The binder covers an exposed strand near the N-terminus of the Sigma 54 modulation protein from Myxococcus xanthus, along with the following loop and helix. It is a nanobody, numbered sequentially here rather than by an antibody scheme. All structures and binding outcomes below are computed, not measured.

Target: MNRALQITYRGMETSEALSEHIRDHAGKLEQFYDGIVGCHVVVEEPHRHKQHGRHFHVRVDVSVPGRNIVASRDPQARTGHEDAYQAVTEAFDAARRQLQHYADALNTHHG

Starting binder: QVQLVESGGGLVQAGGSLRLSCAVSGRTLNIYSMGWFRQAPGKEREFVATIRWSSGSTLYADSVKGRFTISRDTAKNMVFLQMNSLKIEDTALYYCAVEVLEYDEDEDEVTLSEYWGQGTQVTVSS

Modelled complex:
């Protein structure tokens, strides 16, 4: 097995379009850093029965040698995340920034 | 547990044809889709073709449209790639991939998991 991507939909129906969006982001992340050994994305709608608005929470867990890099969009910290696509994009952007820091730290320690 | 085995690769002259096969084995599977990807030396892996398991709907990369055909045998859990009018730039290691769908009723979760084969080499010579 060369790549392990898992997409979990919790408390909501799957979406072919959203899955494709997630795959695109995961692919770009692999182009950025080829040391990724796994990626798990969880998409959930934690408050779908409490209010009229809909909010999505996305967690991106990227496995690299020696650790996991986890980034998420917390629904309490943001409003207007009715668009799951935007939540995915923001979570992956956060993951990429953390992965860049990890990669930079490895190069600094080689001195 | 889940294993994918590609076959049908080999050496062929430009303009020729090959047919790749991939079989999925392991525990009971709820296959969502299967597809083919390829990677030439020093290049990133690229999408070639995919097929939705239930509907048979297909999607192709622009570089292979009209030359390659993906098909499936749902009874045998197999996917095929018929490659016609092969070009030197089609030379690559061809990977089979499957998406398996799992439902966890207790957690109300649906998970799509990707599994990949080890690949079969296709070499197109002048």
């Amino acid at each position: 097995m060369n790549r392990a991507l898992q997409i979990t939909y919790r408390g909501m129906e799957t979406s072919e379009a959203l899955s494709e969006h997630i795959r695109d982001h995961a692919g770009k992340l692999e182009q950025f850093y080829d040391g990724i050994v796994g990626c798990h994305v969880v998409v959930e709608e934690p408050h779908r029965h409490k209010q009229h608005g809909r909010h999505f929470h996305v967690r991106v867990d990227v496995s690299v040698p020696g650790r996991n890099i986890v980034a998420s969009r917390d629904p309490q910290a943001r409003t207007g995340h009715e668009d799951a696509y935007q939540a995915v994009t923001e979570a992956f952007d956060a993951a990429r920034r953390q992965l860049q820091h990890y990669a930079d730290a490895l190069n600094t320690h080689h001195g | 547990q889940v294993q994918l085995v590609e076959s049908g690769g080999g050496l062929v002259q430009a303009g020729g044809s090959l047919r790749l096969s991939c079989a999925v084995s392991g525990r009971t599977l709820n296959i969502y889709s299967m597809g083919w990807f390829r990677q030439a030396p020093g290049k990133e892996r690229e999408f070639v073709a995919t097929i939705r398991w239930s509907s048979g709907s297909t999607l192709y990369a622009d570089s292979v449209k009209g030359r390659f055909t993906i098909s499936r045998d749902t009874a045998k859990n197999m996917v095929f790639l018929q490659m016609n009018s092969l070009k030197i730039e089609d030379t690559a290691l061809y990977y089979c991939a499957v998406e398996v769908l799992e439902y966890d009723e207790d957690e109300d979760e649906v998970t799509l998991s990707e599994y990949w084969g080890q690949g079969t080499q296709v070499t197109v010579s002048s």

The binder's CDR3 runs alongside the strand, with residues 108, 110, 112 and 114 making backbone hydrogen bonds to target Gly11, Tyr9, Ile7 and Leu5. Each design is built on and compared with the best so far, called the working design.

Does predicted binding drop with V110T+S113N? Yes, it drops steeply. Binder Val110 rests against target Thr14, and binder Ser113 hydrogen-bonds to target Gln6. The variant cannot be placed reliably, so its contacts offer no explanation. The starting binder remains the working design.

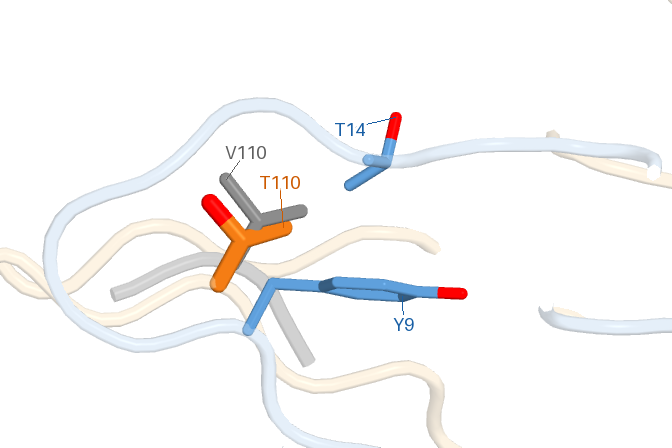
V110T beside target Tyr9 and Thr14, with the old side chain gray, the new one orange and target residues blue. These views use one predicted model apiece and draw its polar contacts as dashes; the text follows the consensus of the predictions, so the two can differ.

After E99W+L112E, is the binder expected to bind more or less avidly? Less avidly, it seems. Binder Glu99 forms a salt bridge with Arg23 on the target helix, which tryptophan only grazes. The new Glu112 keeps the backbone bond and reaches target Ser19 and Arg23, but framework Glu44 loses its hydrogen bond to target Gln31. The gains apparently fail to cover the losses.

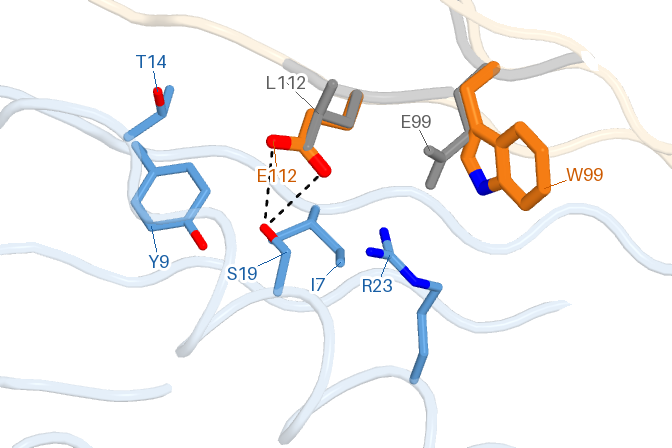
E99W+L112E with target Ile7, Ser19 and Arg23.

Is the L101I+V110T variant predicted to bind more strongly? Yes, it appears to, and it becomes the working design. Binder residue 101 has no lasting target contact before or after. Thr110, shaped like valine but carrying a hydroxyl, still meets target Tyr9 and Thr14. A new salt bridge from binder Glu114 to target Arg23 may help, though neither edit can be credited alone.

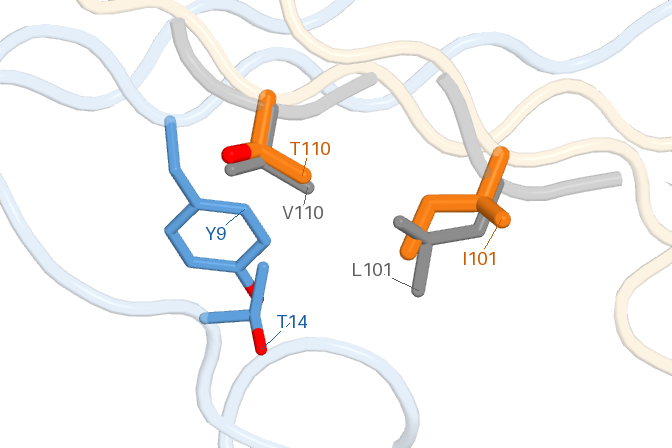
L101I+V110T with target Tyr9 and Thr14.

How would you characterise the modelled effect of D108T+E109A+T110L+E114K? Strongly unfavourable: binding suffers. No dependable bound structure emerges. Binder Glu109 and Glu114 had paired with target Arg10 and Arg23, so removing three acids and adding a lysine plausibly suits this basic surface poorly.

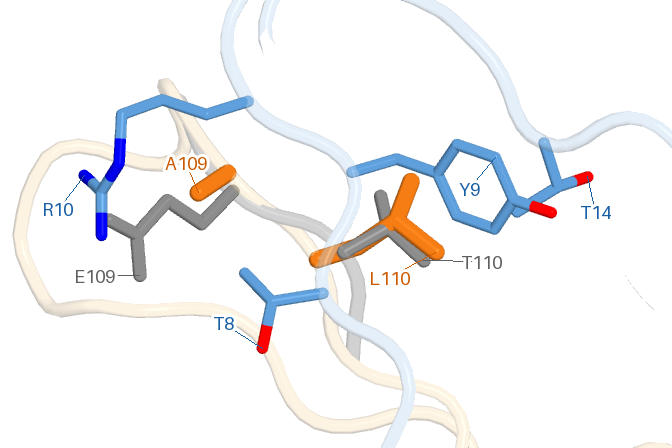
E109A+T110L with target Thr8, Tyr9, Arg10 and Thr14.

If you tried S113N+E114D, what would you anticipate? A large decline in predicted binding. Asparagine is bigger than the serine that bonds to target Gln6, and aspartate is shorter than the glutamate that reaches target Arg23. With the variant's placement uncertain, whether either difference matters is unclear.

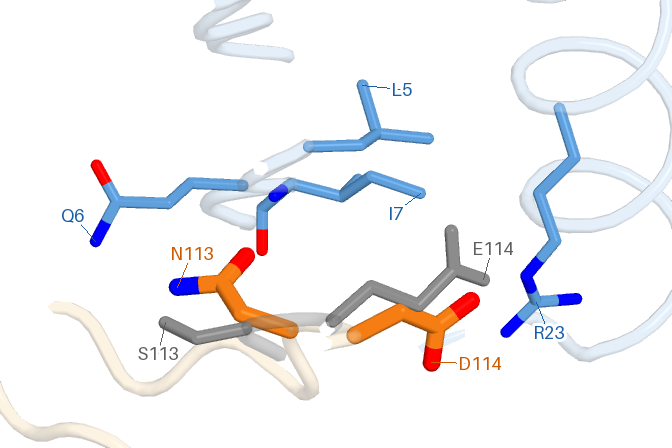
S113N+E114D overlaid on the earlier design's pose, with target Leu5, Gln6, Ile7 and Arg23.

Is T110L+E114I favourable or unfavourable for computed binding? Very unfavourable. Leucine adds bulk beside target Thr14, and isoleucine cannot replace the salt bridge from binder Glu114 to target Arg23. Either could hurt, but there is no trustworthy complex to inspect.

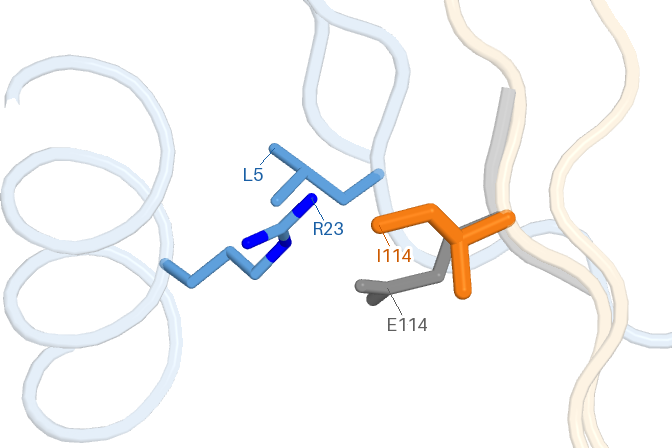
E114I with target Leu5 and Arg23.

Judge E99L+E114D: does predicted binding drop? No, it climbs, and both edits join the working design. Binder Leu99 gives up a salt bridge and instead lies against target Arg23. Binder Asp114 keeps its hold on target Leu5 and pairs with both Arg3 and Arg23. Arginine offers a hydrocarbon stem as well as a charged tip, so a nonpolar neighbour and an acid may serve it better than two acids.

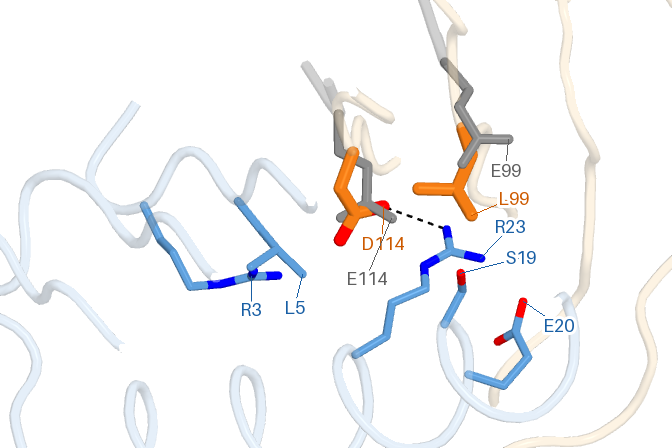
E99L+E114D with target Arg3, Leu5 and Arg23.

After D108G+T110V+L112I+S113Y, does the modelled binder hold on more or less avidly? Far less avidly, it seems. Binder Gly108 loses the backbone bond to target Gly11, and Tyr113 touches target Gln6 without serine's hydrogen bond. Binder Val110 keeps threonine's contacts, Ile112 adds packing against target Tyr9 and Thr14, and binder Tyr32 and Trp116 gain contacts too. The lost hydrogen bonds may outweigh these additions.

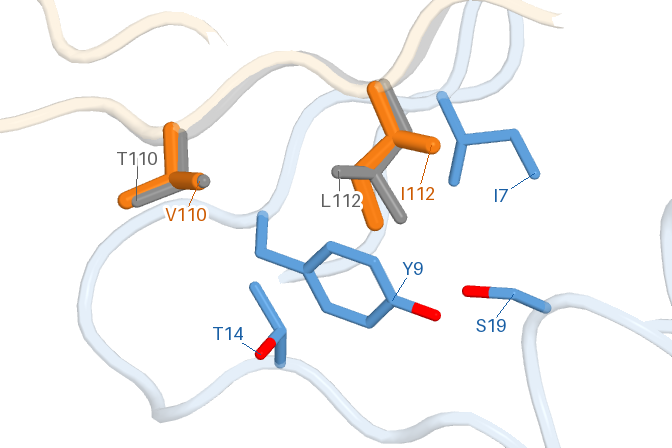
T110V+L112I with target Ile7, Tyr9, Thr14 and Ser19.

Is A97W+T111W predicted to bind more strongly? No, it appears much weaker. Binder Ala97 only brushes target Arg23, while Thr111 touches target Gln6 and hydrogen-bonds to Thr8. Two tryptophans may be too bulky here, and threonine's hydroxyl is gone, but the variant has no convincing bound arrangement to confirm either cause.

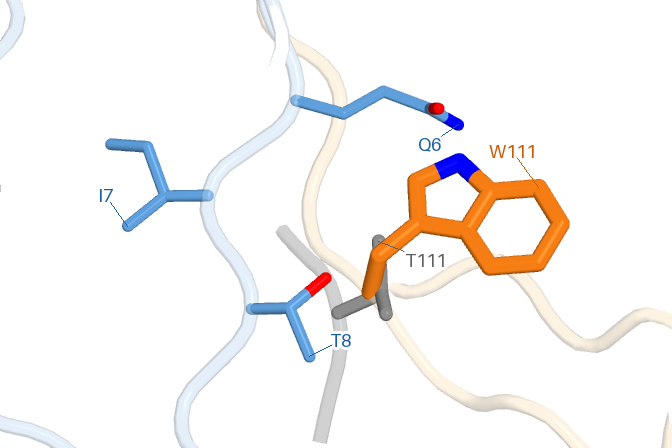
T111W overlaid on the earlier design's pose, with target Gln6, Ile7 and Thr8.

What is the computed effect of D108G+L112I? Unfavourable: binding suffers. Both backbone bonds survive this time. Binder Ile112 again adds packing against target Tyr9 and Thr14, and binder Asp114 nestles against target Arg23, so the contacts do not explain the decline. Glycine's flexibility could make the loop costlier to order.

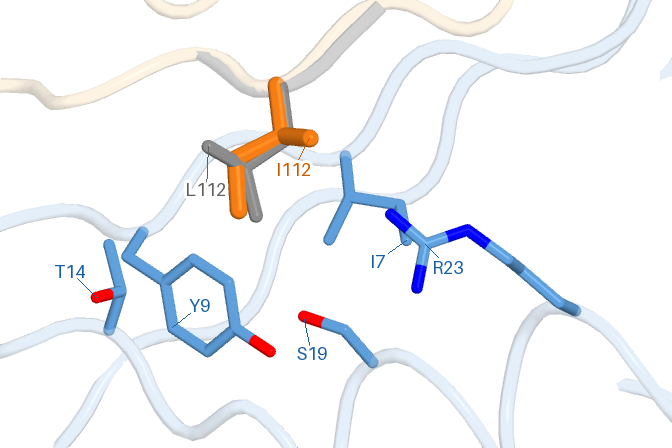
L112I with target Ile7, Tyr9 and Thr14.

What would you anticipate from R52D+T111N+L112V+D114E? A steep decline in expected binding. Arg52 in the binder's CDR2 forms a salt bridge with target Glu16, so aspartate there could bring repulsion. The other three edits all alter the segment paired with the target strand. Without a reliable model of the complex, the cause stays open.

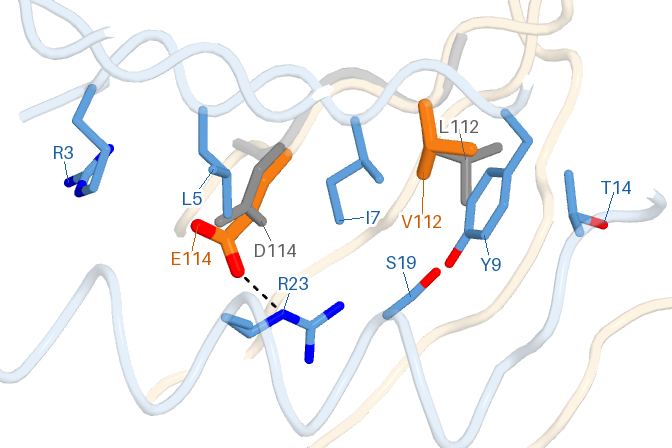
L112V+D114E with target Arg3, Leu5, Ile7 and Arg23.

Is L99E+T110V favourable or unfavourable for predicted binding? Highly unfavourable. Both edits restore starting residues: binder Glu99 regains its salt bridge to target Arg23, and Val110 makes the same contacts as threonine. The contacts do not account for so large a fall, but an added salt bridge is evidently no guarantee of improvement.

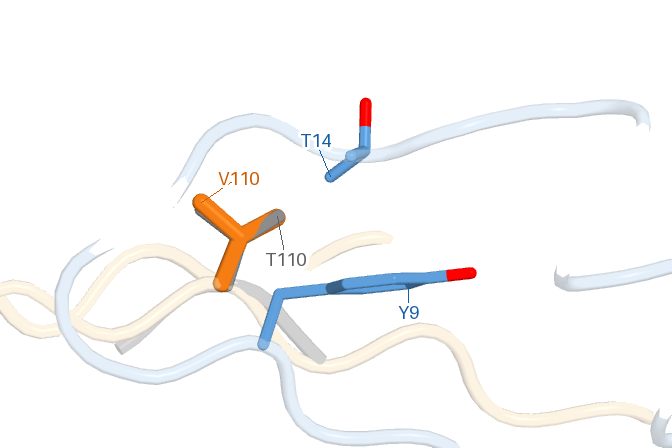
T110V with target Tyr9 and Thr14.

Does modelled binding drop with D108L+E109D? Yes, it drops sharply. Binder Asp108 bonds through its backbone to target Gly11, while Glu109 lies across target Thr8 and Arg10 and pairs with the arginine's charge. The variant has no dependable placement. Losing one acid and shortening the other may loosen this end of the pairing.

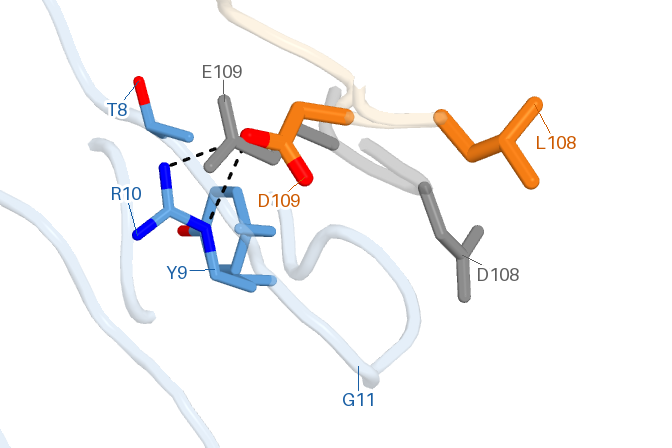
D108L+E109D with target Thr8, Arg10 and Gly11.

After L99D+D114Y, is binding expected to be more or less avid? Less avid, it seems. Binder Asp99 loses leucine's contact with target Arg23. Tyr114 keeps the backbone bond and leans on target Leu5 and Arg23, but forfeits both salt bridges. This suggests that it matters which position carries the acid and which supplies the packing.

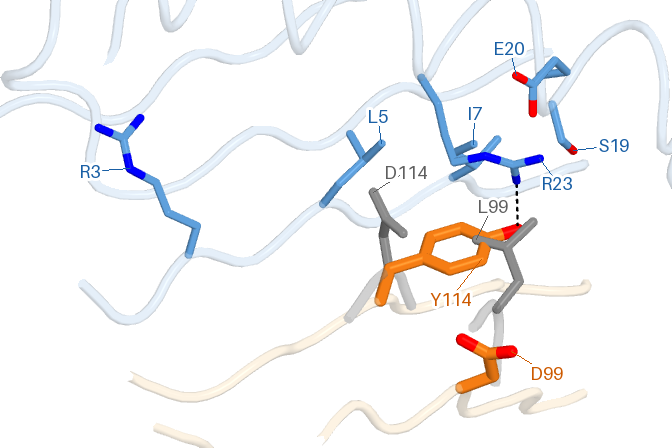
L99D+D114Y with target Arg3, Leu5 and Arg23.

Is T50P+L112I predicted to bind more strongly? No, it appears weaker. Binder Thr50 in CDR2 sits against target Glu20, which proline scarcely reaches, and proline may also strain the backbone. Ile112 packs as in its earlier appearances, and binder Tyr32 and Glu44 gain contacts, apparently without making up the difference.

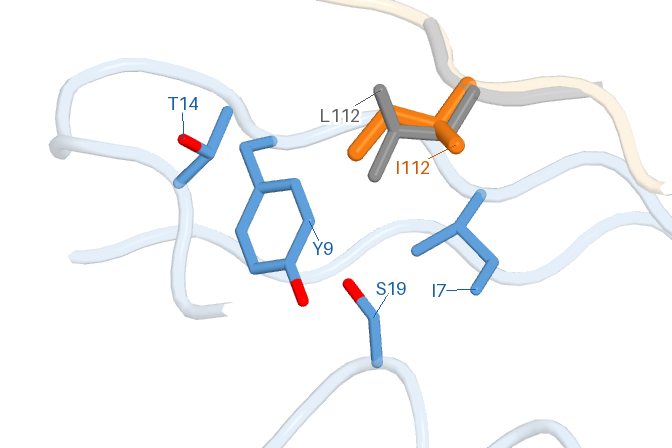
L112I with target Ile7, Tyr9, Thr14 and Ser19.

How would you characterise Y32N+T110Y? Unfavourable: computed binding suffers. Tyr32 in the binder's CDR1 hydrogen-bonds to target Thr14 and presses against Thr14 and Glu16, and the smaller asparagine keeps none of this. Binder Tyr110 retains threonine's contacts and Leu112 gains packing with target Ile7, so the loss at 32 is the likelier cause, though it is not tested alone.

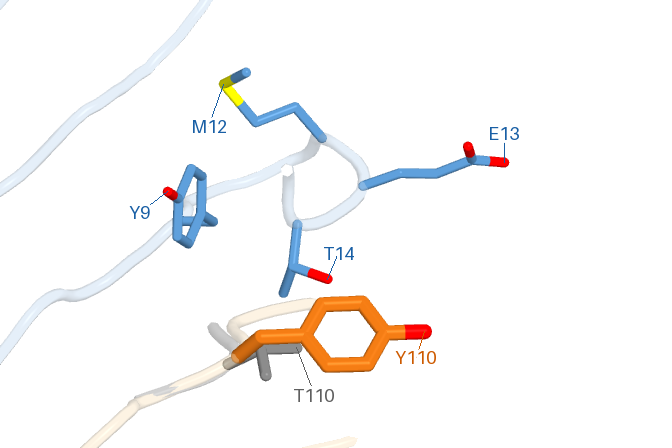
T110Y with target Tyr9, Met12, Glu13 and Thr14.

If you tried S55D+E102T+Y103I+S113N, what would you anticipate? A predicted improvement, and all four edits are kept. Binder positions 55, 102 and 103 have no persistent target contact before or after, and Asn113 hydrogen-bonds to target Gln6 just as serine does. The contacts leave this gain unexplained.

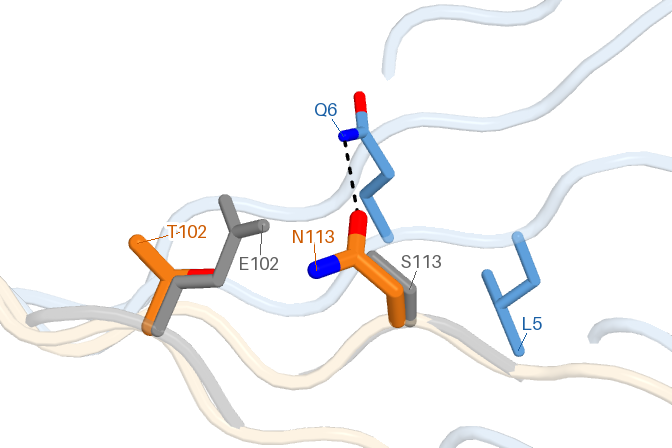
E102T+S113N with target Leu5 and Gln6.

This last design is the best overall and is predicted to bind far better than the start. It carries S55D+E99L+L101I+E102T+Y103I+V110T+S113N+E114D.

Final binder: QVQLVESGGGLVQAGGSLRLSCAVSGRTLNIYSMGWFRQAPGKEREFVATIRWSDGSTLYADSVKGRFTISRDTAKNMVFLQMNSLKIEDTALYYCAVLVITIDEDEDETTLNDYWGQGTQVTVSS

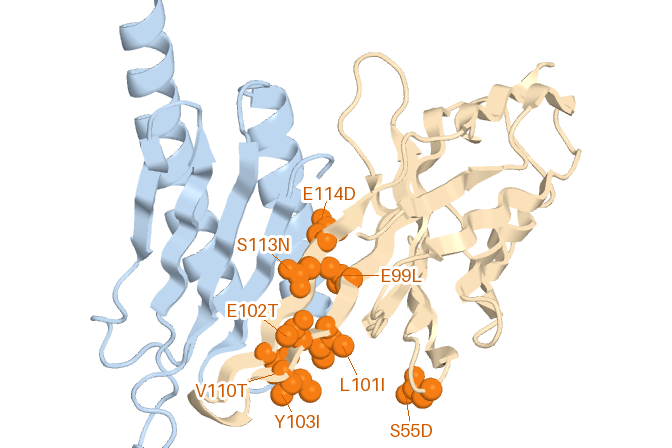
The final complex, with the target pale blue, the binder pale orange and side chains that differ from the start as orange spheres.

The predictions favour a CDR3 that pairs with the target strand through the backbones of binder residues 108, 110, 112 and 114. Along it, they favour acids at 108 and 109 near target Arg10, threonine at 110, leucine at 112, and compact hydrogen-bonding side chains at 111 and 113 for target Thr8 and Gln6. Target Arg23 is best served by an acid at binder 114 and a nonpolar leucine at 99. Binder Tyr32, Arg52 and Thr50 cover target Thr14, Glu16 and Glu20, while framework Phe37, Glu44 and Trp116 meet target Arg23, Lys28 and Met1.

These preferences come from combined edits, and context matters: V110T, S113N and E114D each appear in both better and much worse designs. With that caution, the predictions argue against removing the acid at binder 108 or 114, replacing Leu112 even for extra packing, putting bulky side chains at 97, 110 or 111, and giving up the CDR1 and CDR2 contacts.